Scientist: The starting design is an 86-residue minibinder against the Ig-like domain of rat mucosal addressin cell adhesion molecule 1.

Target sequence: PSTPLSSEGPCYPEIHQNPEADWELLCEASCGSGVTVHWTLAPGDLAAYHKREAGAQAWLSVLPLGPIPEGWFQCRMDPGGQVTSLYVTG

Starting binder sequence: SSKLPKKVSPEAVREALRLARRLRREGKSFLEVAKAAAVIMPRAVIEASGRLIIGPDLNDERAMRRMLRENFAEYMPEVVEELLRQ

The predicted pose of the binder on its target:
């Protein structure tokens, strides 16, 4: 199976904490074309978070303006199923 | 002199060991025990080192074993040894 737009190795999503916006996490897959990313794990109940997903980017926040809680966050890229997790401190 | 601390809290080590041993006695799987310890261990290592802890799919047992060896054994060898024990 080929990786049509990647030039090397599997593409993994990256999780970023915005240094200017501690209420929001971004999951992003900058490699590959036509991929989507999805949040799959967050502290507590993932359903309690505000999620916005747009293709290769997905945002996660706690409303109204609280900081992201401490714990493990996990994001998956599809197709491919590559997963990245990040431990976020409080 | 508030540079990165070099040592992990001994209380964090003891708490993680107690938890791992208890869950193993209860018959929990490796992943169940590792995920429970994953609340205590990353915070303690981040406090000691200042490093980000990037991990794999937390349901992937092989990747989790590798993460424990590569990211945690330097700081919490007793806990990693207990978690990886058969």
């Amino acid at each position: 199976p080929s990786t049509p737009l990647s030039s090397e190795g599997p593409c993994y999503p990256e999780i970023h904490q915005n240094p200017e916006a501690d209420w929001e996490l971004l999951c992003e897959a900058s490699c590959g074309s036509g991929v989507t990313v999805h949040w799959t794990l967050a502290p507590g109940d993932l359903a309690a978070y505000h999620k916005r997903e747009a293709g290769a980017q997905a945002w996660l926040s706690v409303l109204p303006l609280g900081p992201i809680p401490e714990g493990w966050f996990q994001c998956r890229m599809d197709p491919g199923g590559q997963v990245t997790s990040l431990y976020v401190t409080g | 002199s508030s540079k990165l601390p070099k040592k992990v809290s001994p209380e964090a080590v003891r708490e993680a060991l107690r938890l791992a041993r208890r869950l193993r006695r209860e018959g929990k799987s490796f992943l169940e025990v590792a995920k429970a310890a994953a609340v205590i261990m990353p915070r303690a290592v981040i406090e000691a080192s200042g490093r980000l802890i990037i991990g794999p799919d937390l349901n992937d047992e092989r990747a989790m074993r590798r993460m424990l060896r590569e990211n945690f054994a330097e700081y919490m060898p007793e806990v990693v040894e207990e978690l990886l024990r058969q």

How do the two fit together?

Colleague: All the structures and outcomes here are model predictions, with no experimental test behind them. A binder loop lies along a target strand, with the backbones of binder I53 and G55 hydrogen-bonding to target Y87 and S85. The target's W72 is surrounded by A38 and P42 from the binder's second helix, I53 and L58 from the loop, and M67 from the third helix.

Scientist: Take R43H. Binder R43, in the second helix, packs against target E70 and forms a salt bridge with it. What does histidine do?

Colleague: Predicted binding is weaker. H43 hydrogen-bonds to E70, but the salt bridge is gone. Histidine is shorter and mostly uncharged, so it is probably a poorer partner for the carboxylate.

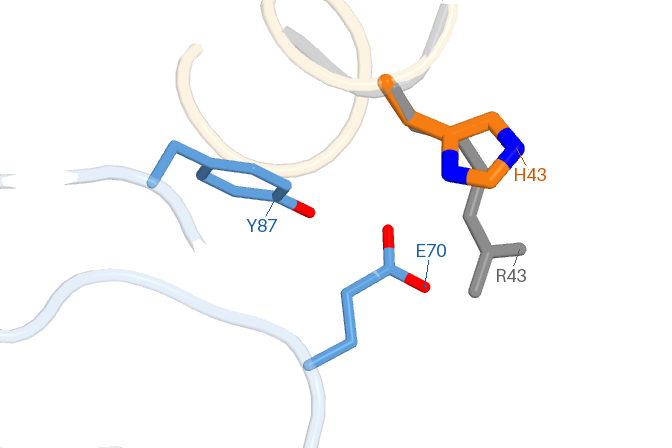
R43H near target E70 and Y87, with the old side chain in gray, the new one in orange and target residues in blue. In every panel, a dashed line is a polar contact in that particular model; the text counts only contacts that most of the models share.

Scientist: What about M67G, which removes the third-helix side chain resting on target W72?

Colleague: It scores about level with the starting design, which we keep. G67 has no lasting contact with the target, suggesting that the methionine's contribution is dispensable.

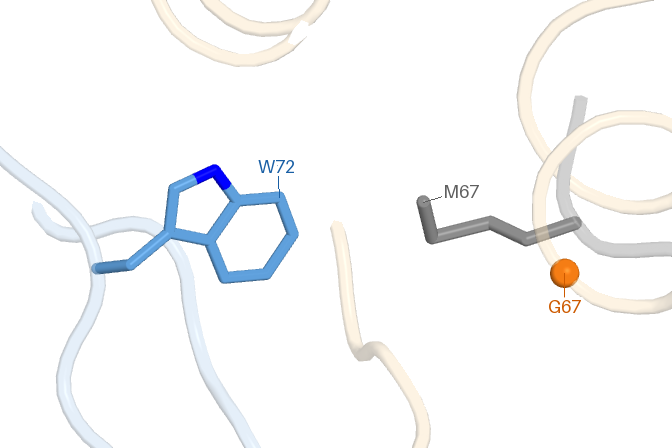
M67G beside target W72.

Scientist: In the binder loop, P56 hydrogen-bonds through its backbone to target S85. How does P56Q fare?

Colleague: Predicted affinity falls sharply. Q56 only grazes target Q74, V83 and S85, and the binder shifts. Its R51 now pairs with target Y87 and its I53 with S85, while its A38 loses hold of W72. Glutamine may give up proline's rigidity without offering useful packing in return, letting the strand pairing slip.

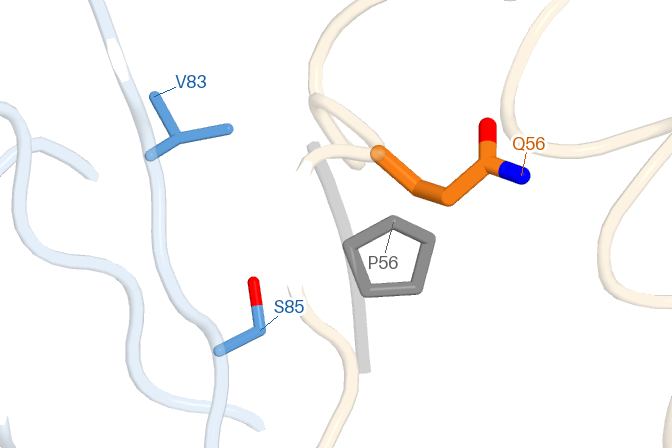
P56Q with target V83 and S85.

Scientist: Consider P42A/L52M. Binder P42, in the second helix, lies against target W72 and Y87, while L52, in the loop, has no regular contact.

Colleague: The pair is predicted to boost binding and becomes the best design so far. A42 keeps both aromatic contacts, and M52 reaches target L86. Binder V39 and R43 also settle against Y87, although A38 loses its backbone hydrogen bond to W72. Alanine may suit the helix better, and flexible methionine adds hydrophobic contact, but their effects can't be separated.

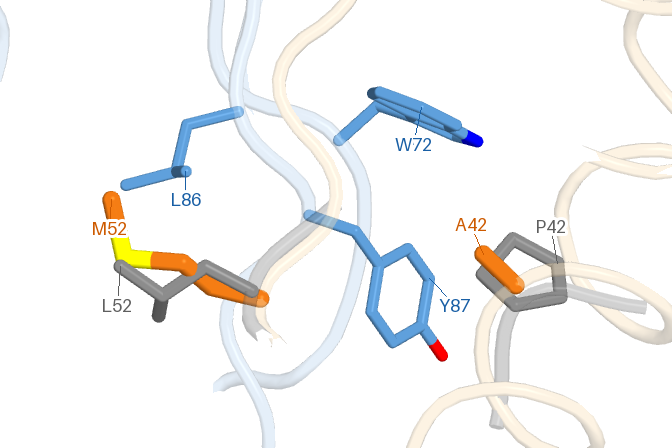
P42A/L52M with target W72, L86 and Y87.

Scientist: On that background, R62E reverses a charge in the third helix, where the arginine has no stable contact with the target. Does it matter?

Colleague: Predicted binding is essentially unchanged, and the edit isn't kept. E62 also stays clear of the target. Binder V39 loses its packing on target Y87, apparently at little cost.

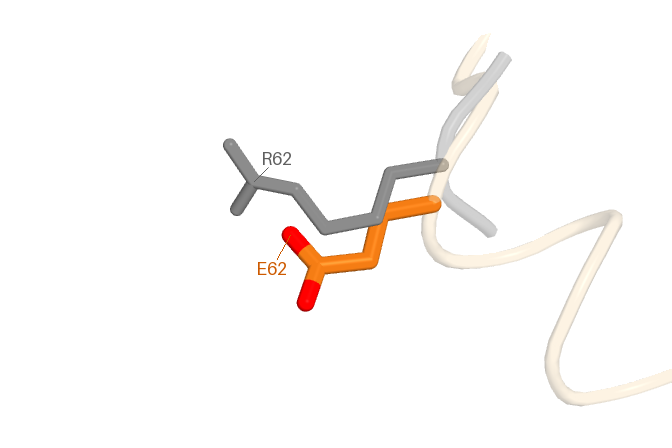
R62E, with no target residue close enough to draw.

Scientist: And M67F, replacing the methionine on target W72 with an aromatic ring?

Colleague: That variant scores far below the best design so far, and the model can't place it reliably on the target. Since glycine is tolerated here, the likely trouble is fitting a bulky, rigid ring into the available space.

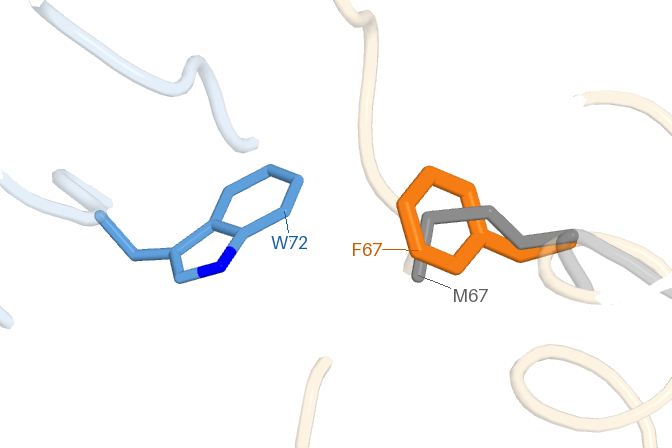
M67F near target W72, with the variant overlaid on the earlier design's pose.

Scientist: Binder L58, in the loop, packs against target W72 and S85, and its backbone hydrogen-bonds to Q74. What happens with L58T?

Colleague: The modelled interaction gets much weaker, with no dependable binding arrangement. Threonine is shorter, partly polar and branched close to the backbone, so it probably can't reproduce leucine's fit against the tryptophan.

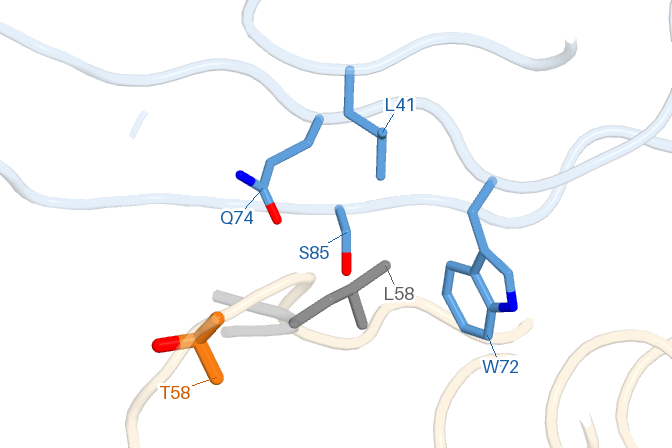
L58T overlaid on the earlier design's pose, with target L41, W72, Q74 and S85.

Scientist: How about K28A/P56Y? Binder K28 is in a loop with no steady target contact, and P56 has that backbone bond to target S85.

Colleague: Predicted affinity rises, and both edits are carried forward. Y56 keeps the S85 bond and packs against target Y12, while A28 makes no lasting contact. Binder I53 gains packing on target Y87, though A38 and A42 ease off W72 and I46 leaves Y87. The new aromatic contact is a plausible cause, but no variant tests P56Y alone.

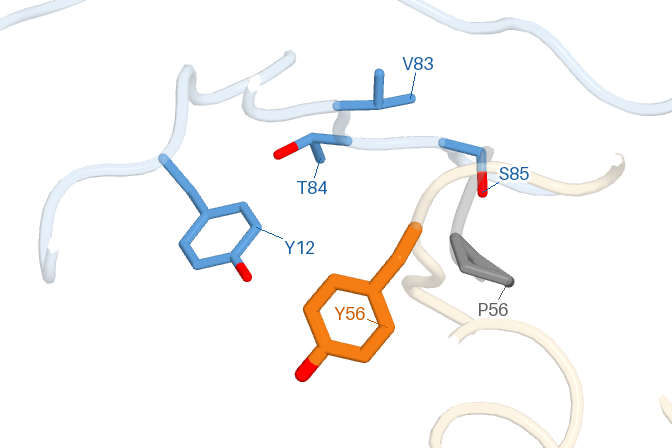
P56Y with target Y12, V83, T84 and S85.

Scientist: I53V/G55R changes two residues that pair with the target strand. Binder I53 packs on Y87 and bonds to its backbone, and G55 bonds to the backbone of S85. What follows?

Colleague: Together they are predicted to diminish binding. V53 merely brushes target T84, S85 and L86. R55 packs on target Y12 and T84 and hydrogen-bonds to T84, but both original backbone pairings are gone. Binder A38 and A42 regain target W72, while M52, Y56 and M67 lose their packing. The new contacts seem not to make up for the disrupted pairing, and either edit could be responsible.

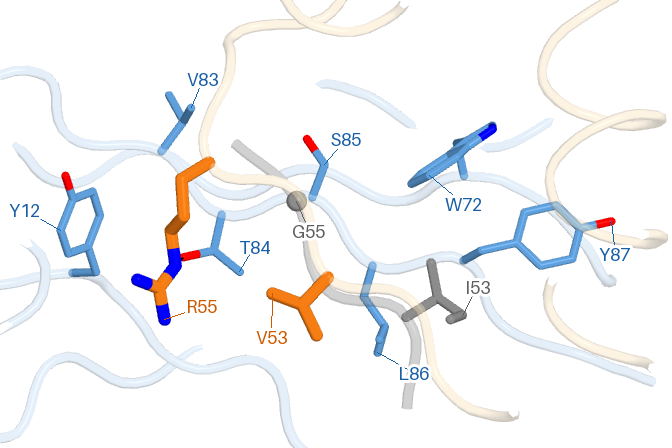
I53V/G55R with target Y12, W72, T84, S85, L86 and Y87.

Scientist: A38N/M67R puts polar residues near target W72. Binder A38, in the second helix, now hardly reaches that ring, while M67 rests on it. How does the pair score?

Colleague: Far below the best design so far, with no trustworthy placement. A larger polar group at 38 or a charge at 67 could be hard to accommodate by the tryptophan, but we can't tell which matters.

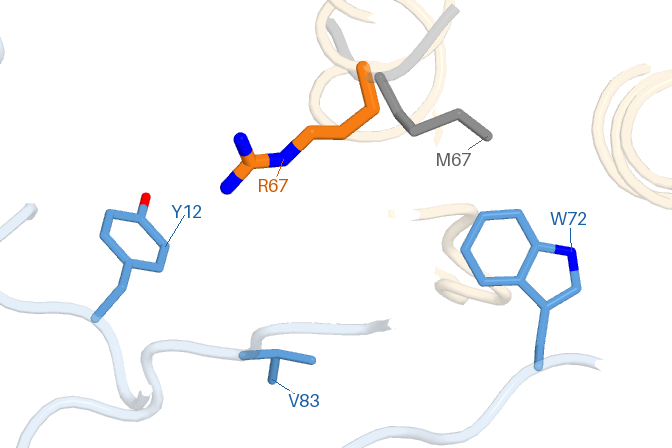
M67R overlaid on the earlier design's pose, with target Y12, W72 and V83.

Scientist: What does G55T do by itself, at the binder glycine that pairs with the backbone of target S85?

Colleague: Predicted binding is much weaker, and the binder's position becomes uncertain. Glycine probably allows a close approach or a backbone shape that a side chain hinders. That would also fit the lost pairing in the variant with arginine here.

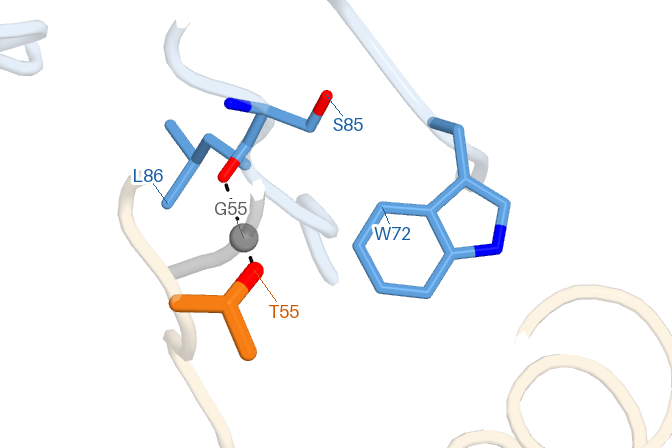
G55T with target W72, S85 and L86.

Scientist: And I53Y, where the binder's isoleucine provides both packing and a backbone bond to target Y87?

Colleague: Predicted affinity drops steeply, and no convincing complex emerges. Tyrosine may be too large for this spot. Since the variant with the smaller valine also loses ground, isoleucine may be close to the size the site needs.

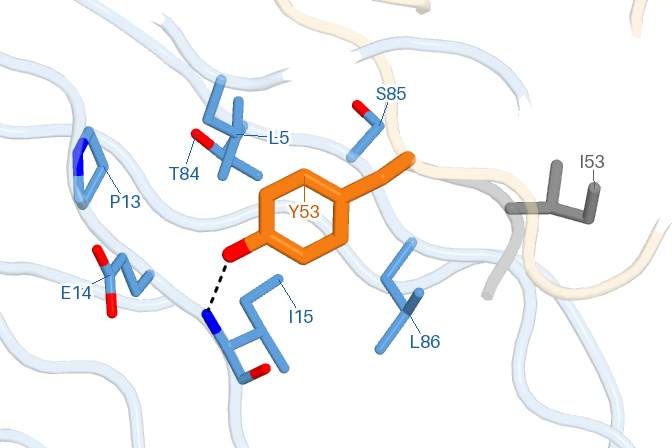
I53Y with nearby target residues, including I15, T84, S85 and L86.

Scientist: L58N swaps the binder leucine on target W72 and S85, with its backbone bond to Q74, for a polar residue of similar shape. What's the result?

Colleague: The modelled interaction is far weaker, and its geometry is unresolved. A similar shape doesn't seem to be enough. As with threonine, the loss of leucine's hydrophobic surface is a likely reason.

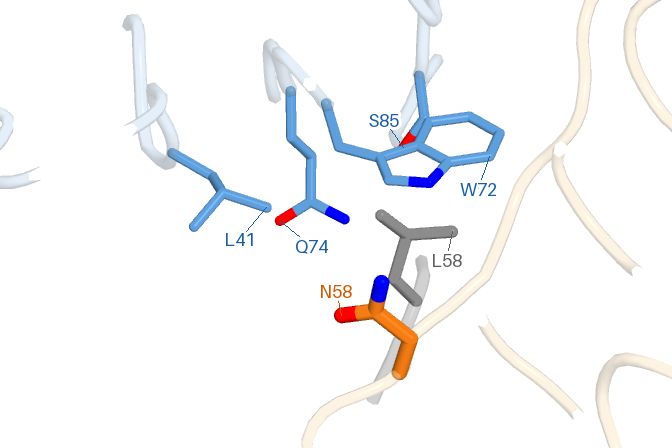
L58N with target L41, W72, Q74 and S85.

Scientist: I46L/L58V keeps both binder positions hydrophobic. I46, in the second helix, touches target T89, and L58 sits on W72 and S85. How does that go?

Colleague: It is predicted to diminish binding greatly, and the model settles on no reliable pose. Valine may be too short to replace leucine, consistent with the other edits at 58, though I46L could contribute too.

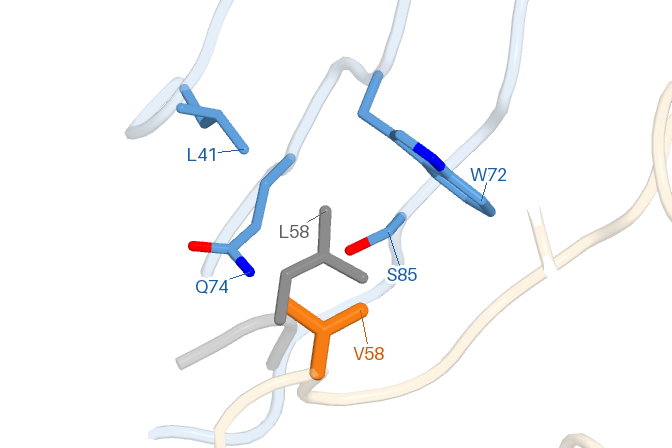
L58V with target L41, W72, Q74 and S85.

Scientist: N59D adds a negative charge at a binder loop position with no persistent target contact. Any effect?

Colleague: Predicted binding is stronger, so this becomes the best design so far. D59 has no persistent contact either, and the contacts don't explain the gain.

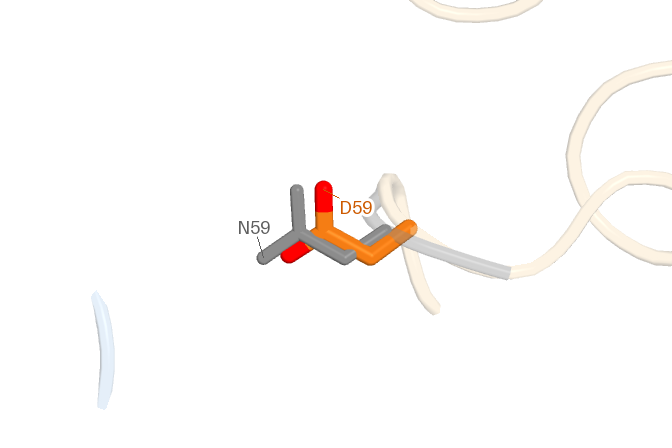
N59D, with no target residue near enough to show.

Scientist: Then consider I46V/Y56R. Binder I46 packs on target T89, while Y56 packs on Y12 and bonds through its backbone to S85.

Colleague: The modelled interaction gets weaker. V46 still touches T89, and R56 keeps both of tyrosine's contacts while adding a hydrogen bond to target T84. However, backbone hydrogen bonds from binder G55 to target S85 and from binder L58 to target Q74 are lost. The loop may sit less well despite its new bond, though neither edit can be singled out.

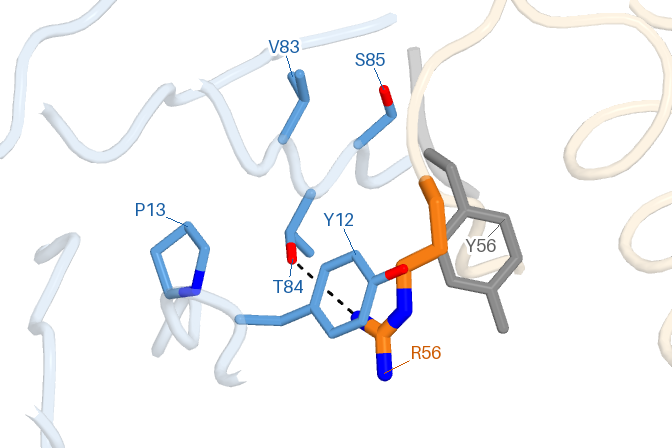
Y56R with target Y12, P13, V83, T84 and S85.

Scientist: What of R66Y, in the third helix, where the binder's arginine just skims target Y12?

Colleague: It scores below the best design so far. Y66 makes only glancing contact with target L5, which offers little explanation for the decline.

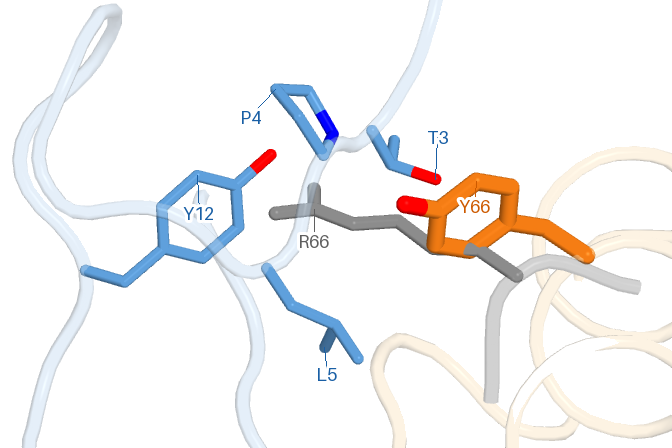
R66Y with target T3, P4, L5 and Y12.

Scientist: Which design comes out best overall?

Colleague: The one carrying K28A/P42A/L52M/P56Y/N59D. It scores far above the starting design, and its interface is predicted with confidence.

Final binder sequence: SSKLPKKVSPEAVREALRLARRLRREGASFLEVAKAAAVIMARAVIEASGRMIIGYDLDDERAMRRMLRENFAEYMPEVVEELLRQ

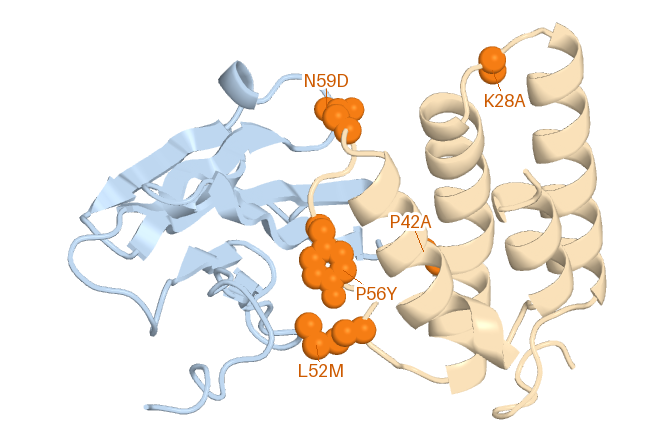
The whole final complex, with the target in pale blue, the binder in pale orange and the side chains that differ from the start as orange spheres.

Scientist: So what does this target want from a binder?

Colleague: The predictions favor a loop that pairs its backbone with target S85 and Y87. In the binder, that means glycine at 55, isoleucine at 53 against target W72 and Y87, and leucine at 58 against W72 and S85. They also favor a positively charged arginine at binder 43 for target E70.

Around that core, the best design places M52 on target L86, Y56 on Y12 and A42 on Y87, although each of those edits arrives with a partner. Aspartate at binder 59 is favored for reasons that remain unclear.

The predictions argue against a side chain at binder 55, a shorter or polar one at 58, glutamine at 56, and aromatic rings at 53, 66 or 67. An extra side-chain hydrogen bond appears to be a poor trade when the loop's backbone bonds are lost with it.